Mutating a nanobody against a MerR family transcriptional regulator

The target is a MerR family transcriptional regulator from a Bacteroidales bacterium, possibly just one domain of it: MGKRKRNLKLFYSIKEVSRLFDVKESTLRYWEEEFKELNPRKTKGGVRQYRQEDIQVVELIHFLLRKKKLTIAGARKQMENKKEPTMRRVETIERLTSVRDELKGILDAMSQAENELNQ

The starting nanobody, numbered sequentially rather than by an antibody scheme, is: QVQLVESGGGLVQAGGSLRLSCAASGFSISVWRMEWYRQAPGKEREGVARISASGHGTRYADSVKGRFTISRDNAKNTVYLQMNSLKPEDTAVYYCNVFRIDIDGDEYRYWGQGTQVTVSA

In silico complex, binder last:
Amino acid sequence: MGKRKRNLKLFYSIKEVSRLFDVKESTLRYWEEEFKELNPRKTKGGVRQYRQEDIQVVELIHFLLRKKKLTIAGARKQMENKKEPTMRRVETIERLTSVRDELKGILDAMSQAENELNQ
Amino acid sequence: QVQLVESGGGLVQAGGSLRLSCAASGFSISVWRMEWYRQAPGKEREGVARISASGHGTRYADSVKGRFTISRDNAKNTVYLQMNSLKPEDTAVYYCNVFRIDIDGDEYRYWGQGTQVTVSA
Repeated sequence: MGKRKRNLKLFYSIKEVSRLFDVKESTLRYWEEEFKELNPRKTKGGVRQYRQEDIQVVELIHFLLRKKKLTIAGARKQMENKKEPTMRRVETIERLTSVRDELKGILDAMSQAENELNQ
Repeated sequence: QVQLVESGGGLVQAGGSLRLSCAASGFSISVWRMEWYRQAPGKEREGVARISASGHGTRYADSVKGRFTISRDNAKNTVYLQMNSLKPEDTAVYYCNVFRIDIDGDEYRYWGQGTQVTVSA
């Protein structure tokens, strides 16, 4: 594989998570109420701080709903009843997410270079 | 036919209790967040309580915390609002609704027709 991403953040804002998974911030807030496993910390001012553990949970929820086409109830049952297989799937999603982030970075760099050439 | 029907409203003295019910027909509430709202004359409709589809998440307006309790019974396709220690300022039409957001971010919300709660001093 090519060059690995080297700039992982300790914390992500809800805007960053929204952009990363292409879901609305309102959807992420809704998932917090539906999935107890998604519980990001909040600062004193109420600003959400997503850690890697929270990102893994968002990845899993997103996968279960979008790719597996489960309802929220089905996704809840899957997360509760198959903890070990669910964790292996999360690990797989992390690997795929890392590849996706590298690809997004490459695409952003290509777009920026293209813009500079067109000036 | 999709319906939400509230019941259990009425006239009660301050300090009393009521239990509201919201029965759904034509669909299963199991995948929906259930909410109670209220609207007093001349005021904006306000959220009172909500309970997630899973049942694990509940939220209450500050004005009702400790007095009201939301619960759901998916087998009876019904959500409840137990209202204790009622005050005249709780007088309003109480509405239930269902709410969910799908994976594409589309929001779905359907309302019942409401039930009147009147709390006399």

All structures and binding effects here are computed, not measured.

True or false: A53D+S54T+F99L+E107D makes the nanobody a weaker binder than the starting design. True, it is predicted to be far weaker. Originally, A53 in CDR2 hydrogen-bonds through its backbone to the target's E34, and S54 rests against the target's R76. In CDR3, F99 lies against the target's Y30, while E107 grazes its S26. The variant has no reliable docked structure, so no single mutation can be blamed. The starting nanobody remains the working design.

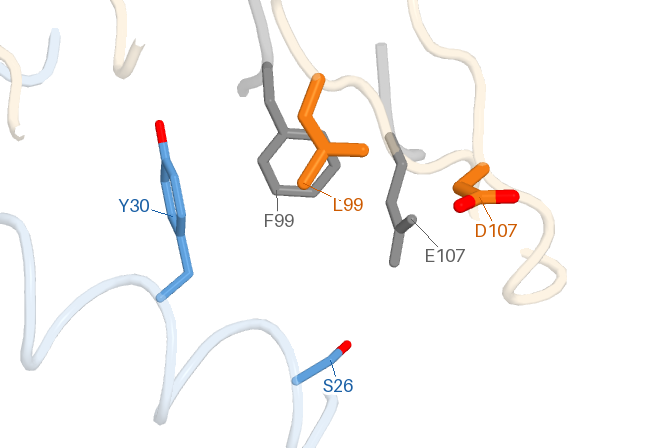
E107D and F99L, overlaid on the earlier design's pose near target S26 and Y30, with old side chains gray, new ones orange and target residues blue. Dashes in these pictures mark polar contacts in a single prediction; the discussion ignores those that don't recur across predictions.

Should S54I alone bind the target worse than the working design? Yes, far worse by prediction. The small CDR2 serine sits against the target's R76, and with isoleucine there the nanobody finds no convincing placement. A branched, greasy side chain may be too bulky beside that charged helix residue.

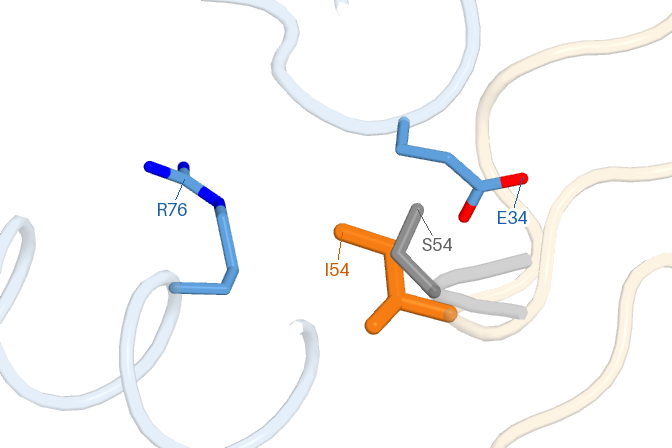
S54I with target E34 and R76.

Does S54G deserve priority when choosing which binders to make? Yes, predicted binding rises. Where serine leaned on the target's R76, glycine only brushes R76 and E34. Since contact with R76 gets lighter, the benefit may come from relieved crowding or from backbone angles that glycine adopts easily. S54G joins the working design.

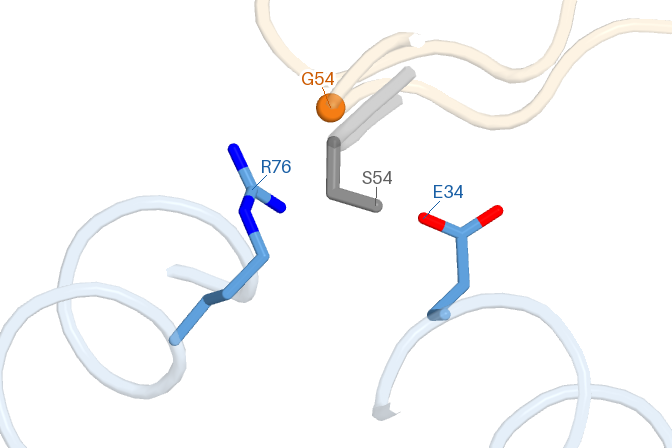
S54G with target E34 and R76.

If I101T+I103V+D104S+G105A were built, would it beat the working design? Probably not; it is predicted to fall far short. This CDR3 stretch normally sets I101 against the target's T27 and Y30, and I103 against its W31, L65 and R66. D104 forms a salt bridge with that same R66, and the G105 backbone hydrogen-bonds to the target's K24. The mutations trim nonpolar surface and remove a charge together, which could explain why no dependable complex emerges.

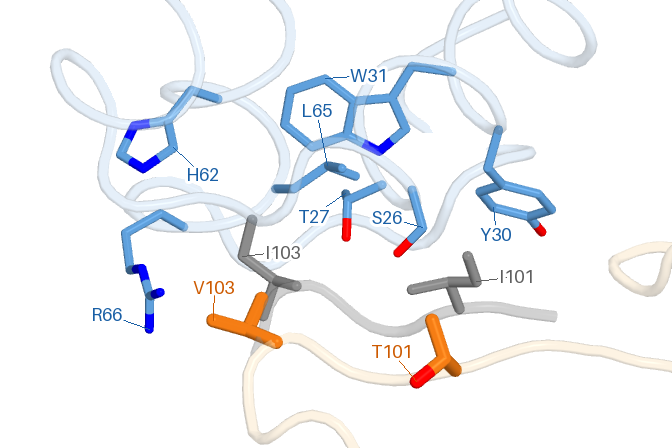
I103V and I101T, overlaid on the earlier pose near target T27, Y30, W31, L65 and R66.

True or false: S52N weakens the nanobody's hold on the target. False; predicted binding barely shifts. The CDR2 serine sits against the target's E34, whereas asparagine hydrogen-bonds to the backbone of the target's E33. One contact seems to replace another of similar worth, so a new hydrogen bond need not be a gain. The working design keeps S52.

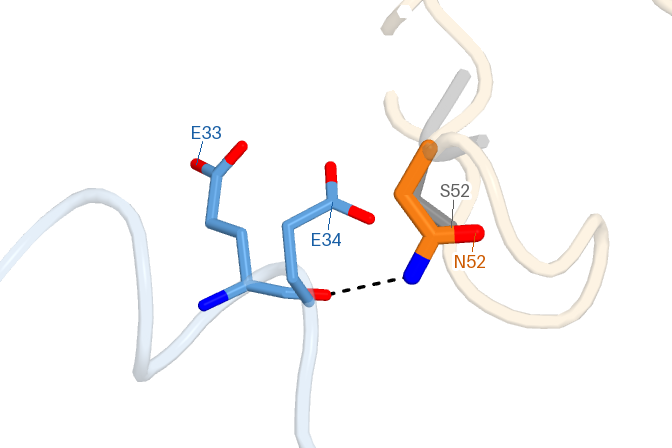
S52N with target E33 and E34.

Would you expect A53L to bind worse than the working design? Yes, the computed result is much worse. The backbone of this CDR2 alanine hydrogen-bonds to the target's E34. Leucine has the same backbone, yet the model cannot place the variant with confidence. Its larger side chain plausibly keeps the loop from approaching closely enough.

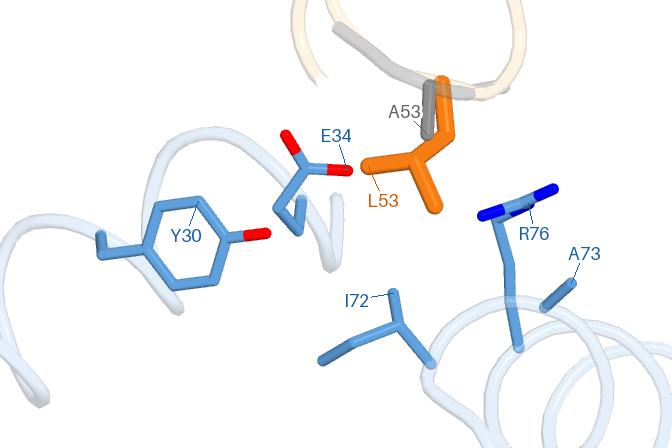
A53L, overlaid on the earlier pose near target Y30, E34, I72, A73 and R76.

Should F99Y move up the list of binders to make? No, predicted binding falls. Phenylalanine and tyrosine at this CDR3 position both lie against the target's Y30, and the variant even adds contact between its I101 and the target's S26. The contacts do not explain the loss, though the added hydroxyl may be costly to bury. F99 stays.

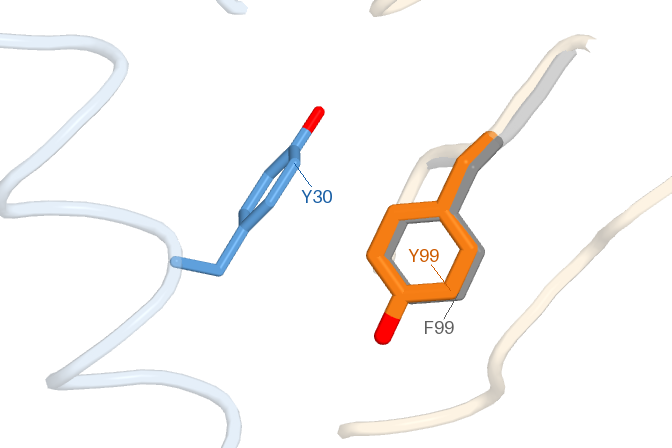
F99Y with target Y30.

Assuming I101E were made, would it outdo the working design? Probably not; it is expected to trail by a wide margin. In CDR3, I101 covers the target's helix residues T27 and Y30, and the glutamate variant yields no trustworthy binding arrangement. A carboxylate would have to shed water to sit on this uncharged patch, which likely suits a hydrocarbon side chain better.

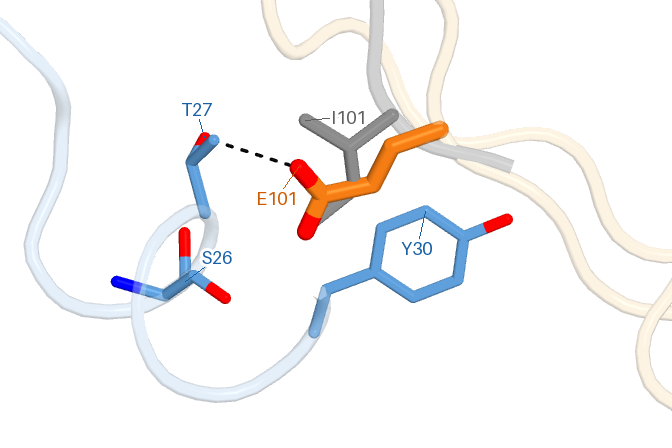
I101E with target S26, T27 and Y30.

True or false: V31Y+S52Y+G54E+F99W gives a weaker binder. True, a much weaker one in the prediction. In the working design, V31 of CDR1 meets the target's T71, S52 and G54 lie by its E34, and F99 meets its Y30. Every replacement is larger, and the variant has no credible docked position. Crowding is a reasonable guess, as is repulsion between the new glutamate and the target's E34, but neither is isolated.

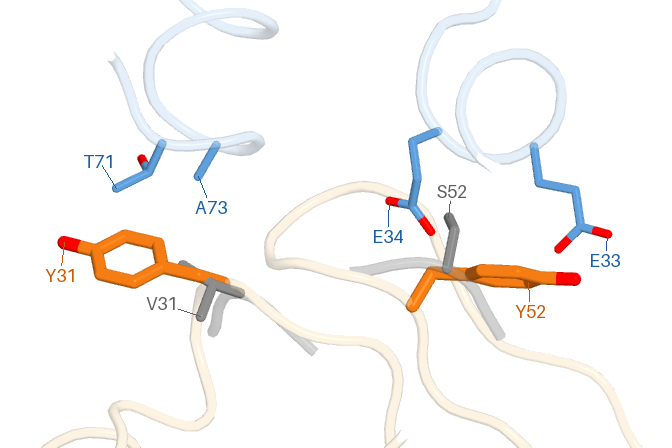
V31Y and S52Y with target E33, E34, T71 and A73.

Is V31T+S52Y+R100T+I101K likely to bind worse than the working design? Yes, it is predicted to be far worse. Besides changing V31 at the target's T71 and S52 at its E34, this design replaces R100 in CDR3, which only skims the target's Y30. It also puts a charge where I101 covers the target's T27 and Y30. No secure complex results. The lysine is a suspect, given I101E, but the other mutations may contribute.

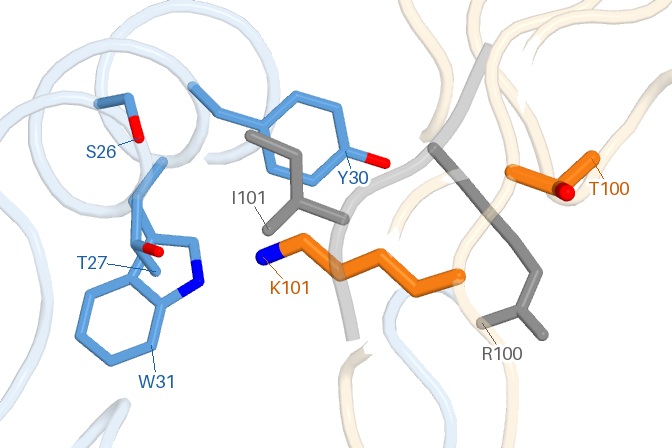
I101K and R100T, overlaid on the earlier pose near target S26, T27, Y30 and W31.

Is S30D+R50Y+S52G+A53S one to prioritize? Yes, predicted binding rises. In CDR2, S53 keeps the backbone hydrogen bond that alanine made to the target's E34 and adds hydrogen bonds to the target's E34 and R76. G52 touches E34 more lightly than serine did. Y50 lies against the target's E33 in place of arginine's salt bridge, and the nanobody's R33 loses its own salt bridge to E33. In CDR1, D30 just reaches the target's A73, where serine had no consistent contact.

The small hydroxyl of S53, linking two target helices, is an appealing explanation, but the gain belongs to the whole set, and it comes despite lost salt bridges. All four mutations join S54G in the working design.

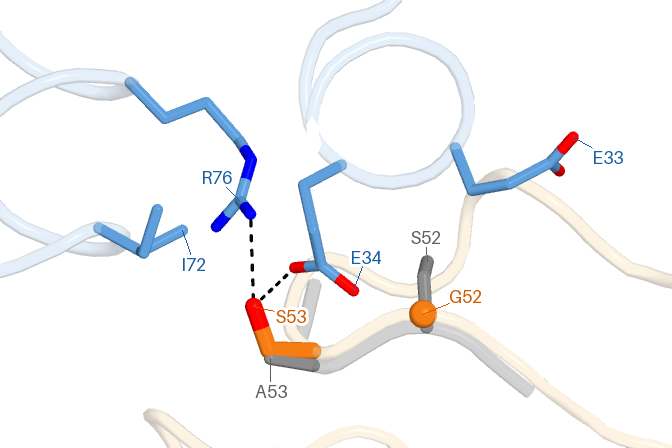
A53S and S52G with target E33, E34, I72 and R76.

Suppose F99Y+I101E+I103F+E107Q were built: would it beat this working design? Probably not; its predicted binding is far poorer. These CDR3 mutations change F99 and I101 on the target's Y30, I103 against its W31, L65 and R66, and E107 near its S26. The model settles on no clear placement. F99Y and I101E each hurt the previous working design alone, so this says little about I103F or E107Q.

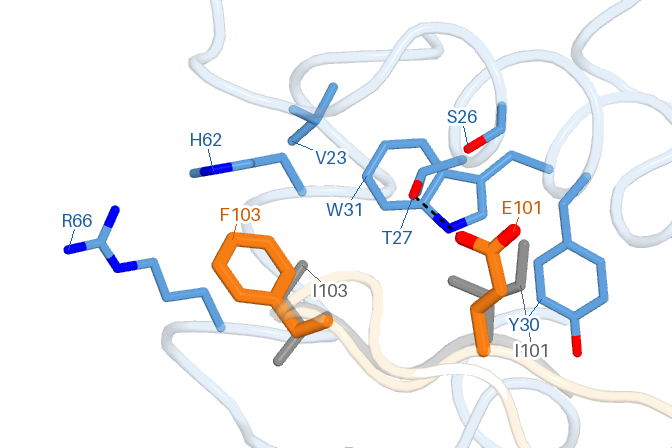
I103F and I101E with target T27, Y30, W31, H62 and R66.

True or false: V31F makes the nanobody a weaker binder. True, predicted binding drops sharply. The CDR1 valine rests on T71 in a target loop, and with phenylalanine the complex is no longer reliably modelled. Both side chains are nonpolar, so size or shape is the likely trouble.

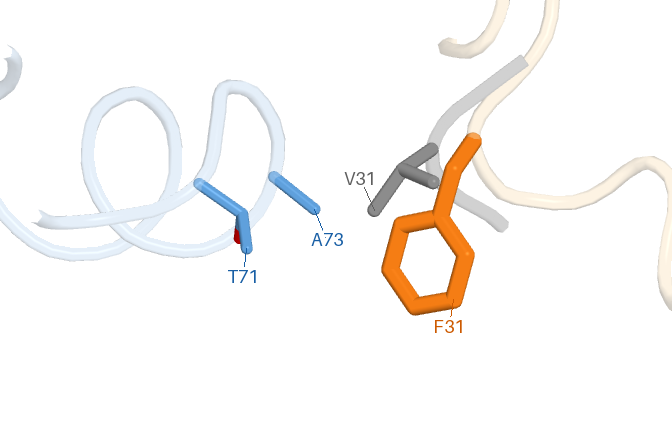
V31F with target T71 and A73.

Should we expect Y50I+S53V+F99L+I101D to bind worse than the working design? Yes, far worse in the computation. It removes the rings that meet the target's E33 and Y30, takes away the S53 hydroxyl beside the target's E34 and R76, and puts an acid where I101 meets the target's T27 and Y30. With CDR2 and CDR3 both disturbed and no firm structure for the variant, the causes cannot be separated.

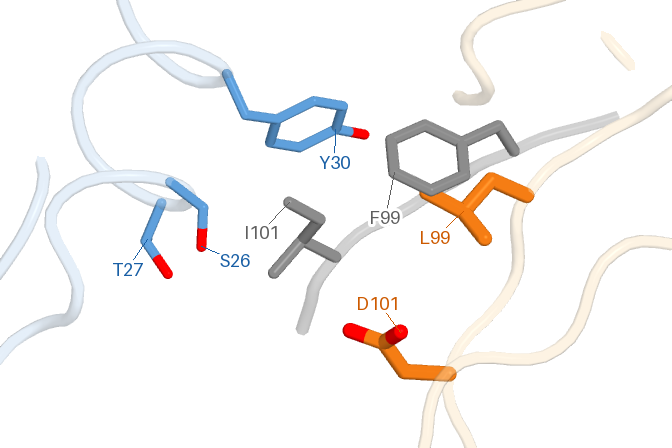
I101D and F99L, overlaid on the earlier pose near target S26, T27 and Y30.

Does G54L merit a place among the binders to make? No, predicted binding falls steeply. Glycine at this CDR2 position makes only glancing contact with the target's E34 and R76, and the leucine variant docks in no convincing way. Together with S54I and S54G, this suggests that light contact here does not mean there is room to fill.

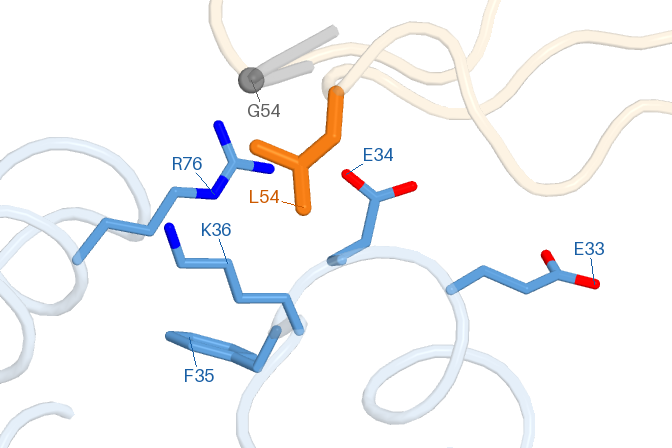
G54L with target E33, E34, F35, K36 and R76.

If Y50K+R100Y+I101V+G105A were made, would it surpass the working design? Probably not; it is predicted to lag far behind. Lysine replaces the ring against the target's E33, tyrosine replaces an arginine grazing its Y30, and valine shortens the side chain on its T27 and Y30. Alanine adds a methyl where the G105 backbone bonds to the target's K24. Although lysine could in principle pair with E33, no well-supported complex appears, and the responsible mutation is unknown.

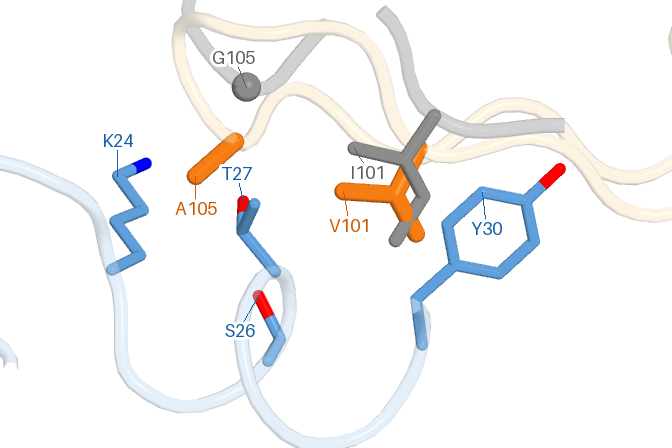
I101V and G105A with target K24, S26, T27 and Y30.

The best design overall carries S30D+R50Y+S52G+A53S+S54G. It is predicted to bind far better than the starting nanobody, with moderate confidence in the modelled interface.

Its sequence is: QVQLVESGGGLVQAGGSLRLSCAASGFSIDVWRMEWYRQAPGKEREGVAYIGSGGHGTRYADSVKGRFTISRDNAKNTVYLQMNSLKPEDTAVYYCNVFRIDIDGDEYRYWGQGTQVTVSA

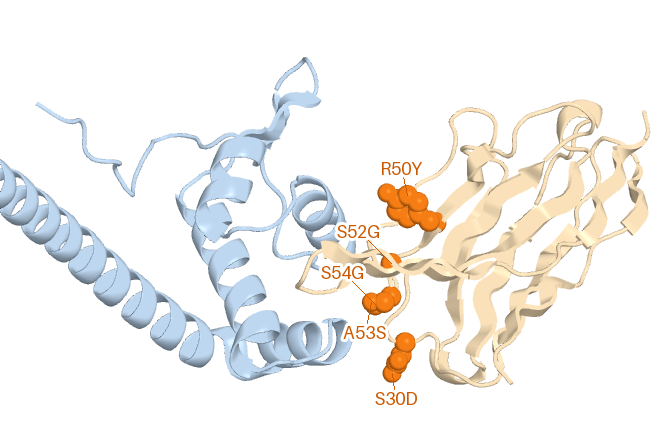
The whole final complex, with the target pale blue, the nanobody pale orange and side chains that differ from the start as orange spheres.

The predictions favor a compact CDR2 against the target's E34 and R76, with glycine at nanobody position 54 and a small residue at 53, where serine supplies hydrogen bonds. Position 52 accepts serine or asparagine, and holds glycine in the best design. There, the nanobody's Y50 lies against the target's E33 while its R59 keeps a salt bridge to that glutamate.

Elsewhere they favor the original residues: a modest nonpolar V31 on the target's T71, the plain ring of F99 on its Y30, and the hydrocarbon of I101 on its T27 and Y30. The nanobody's I103 meets the target's W31, L65 and R66, D104 pairs with R66, and G105 bonds to K24, although these were changed only in combinations.

The clearest things to avoid in the nanobody, according to the predictions, are bulky side chains at 31, 53 and 54, an acid at 101, and an added hydroxyl on the ring at 99.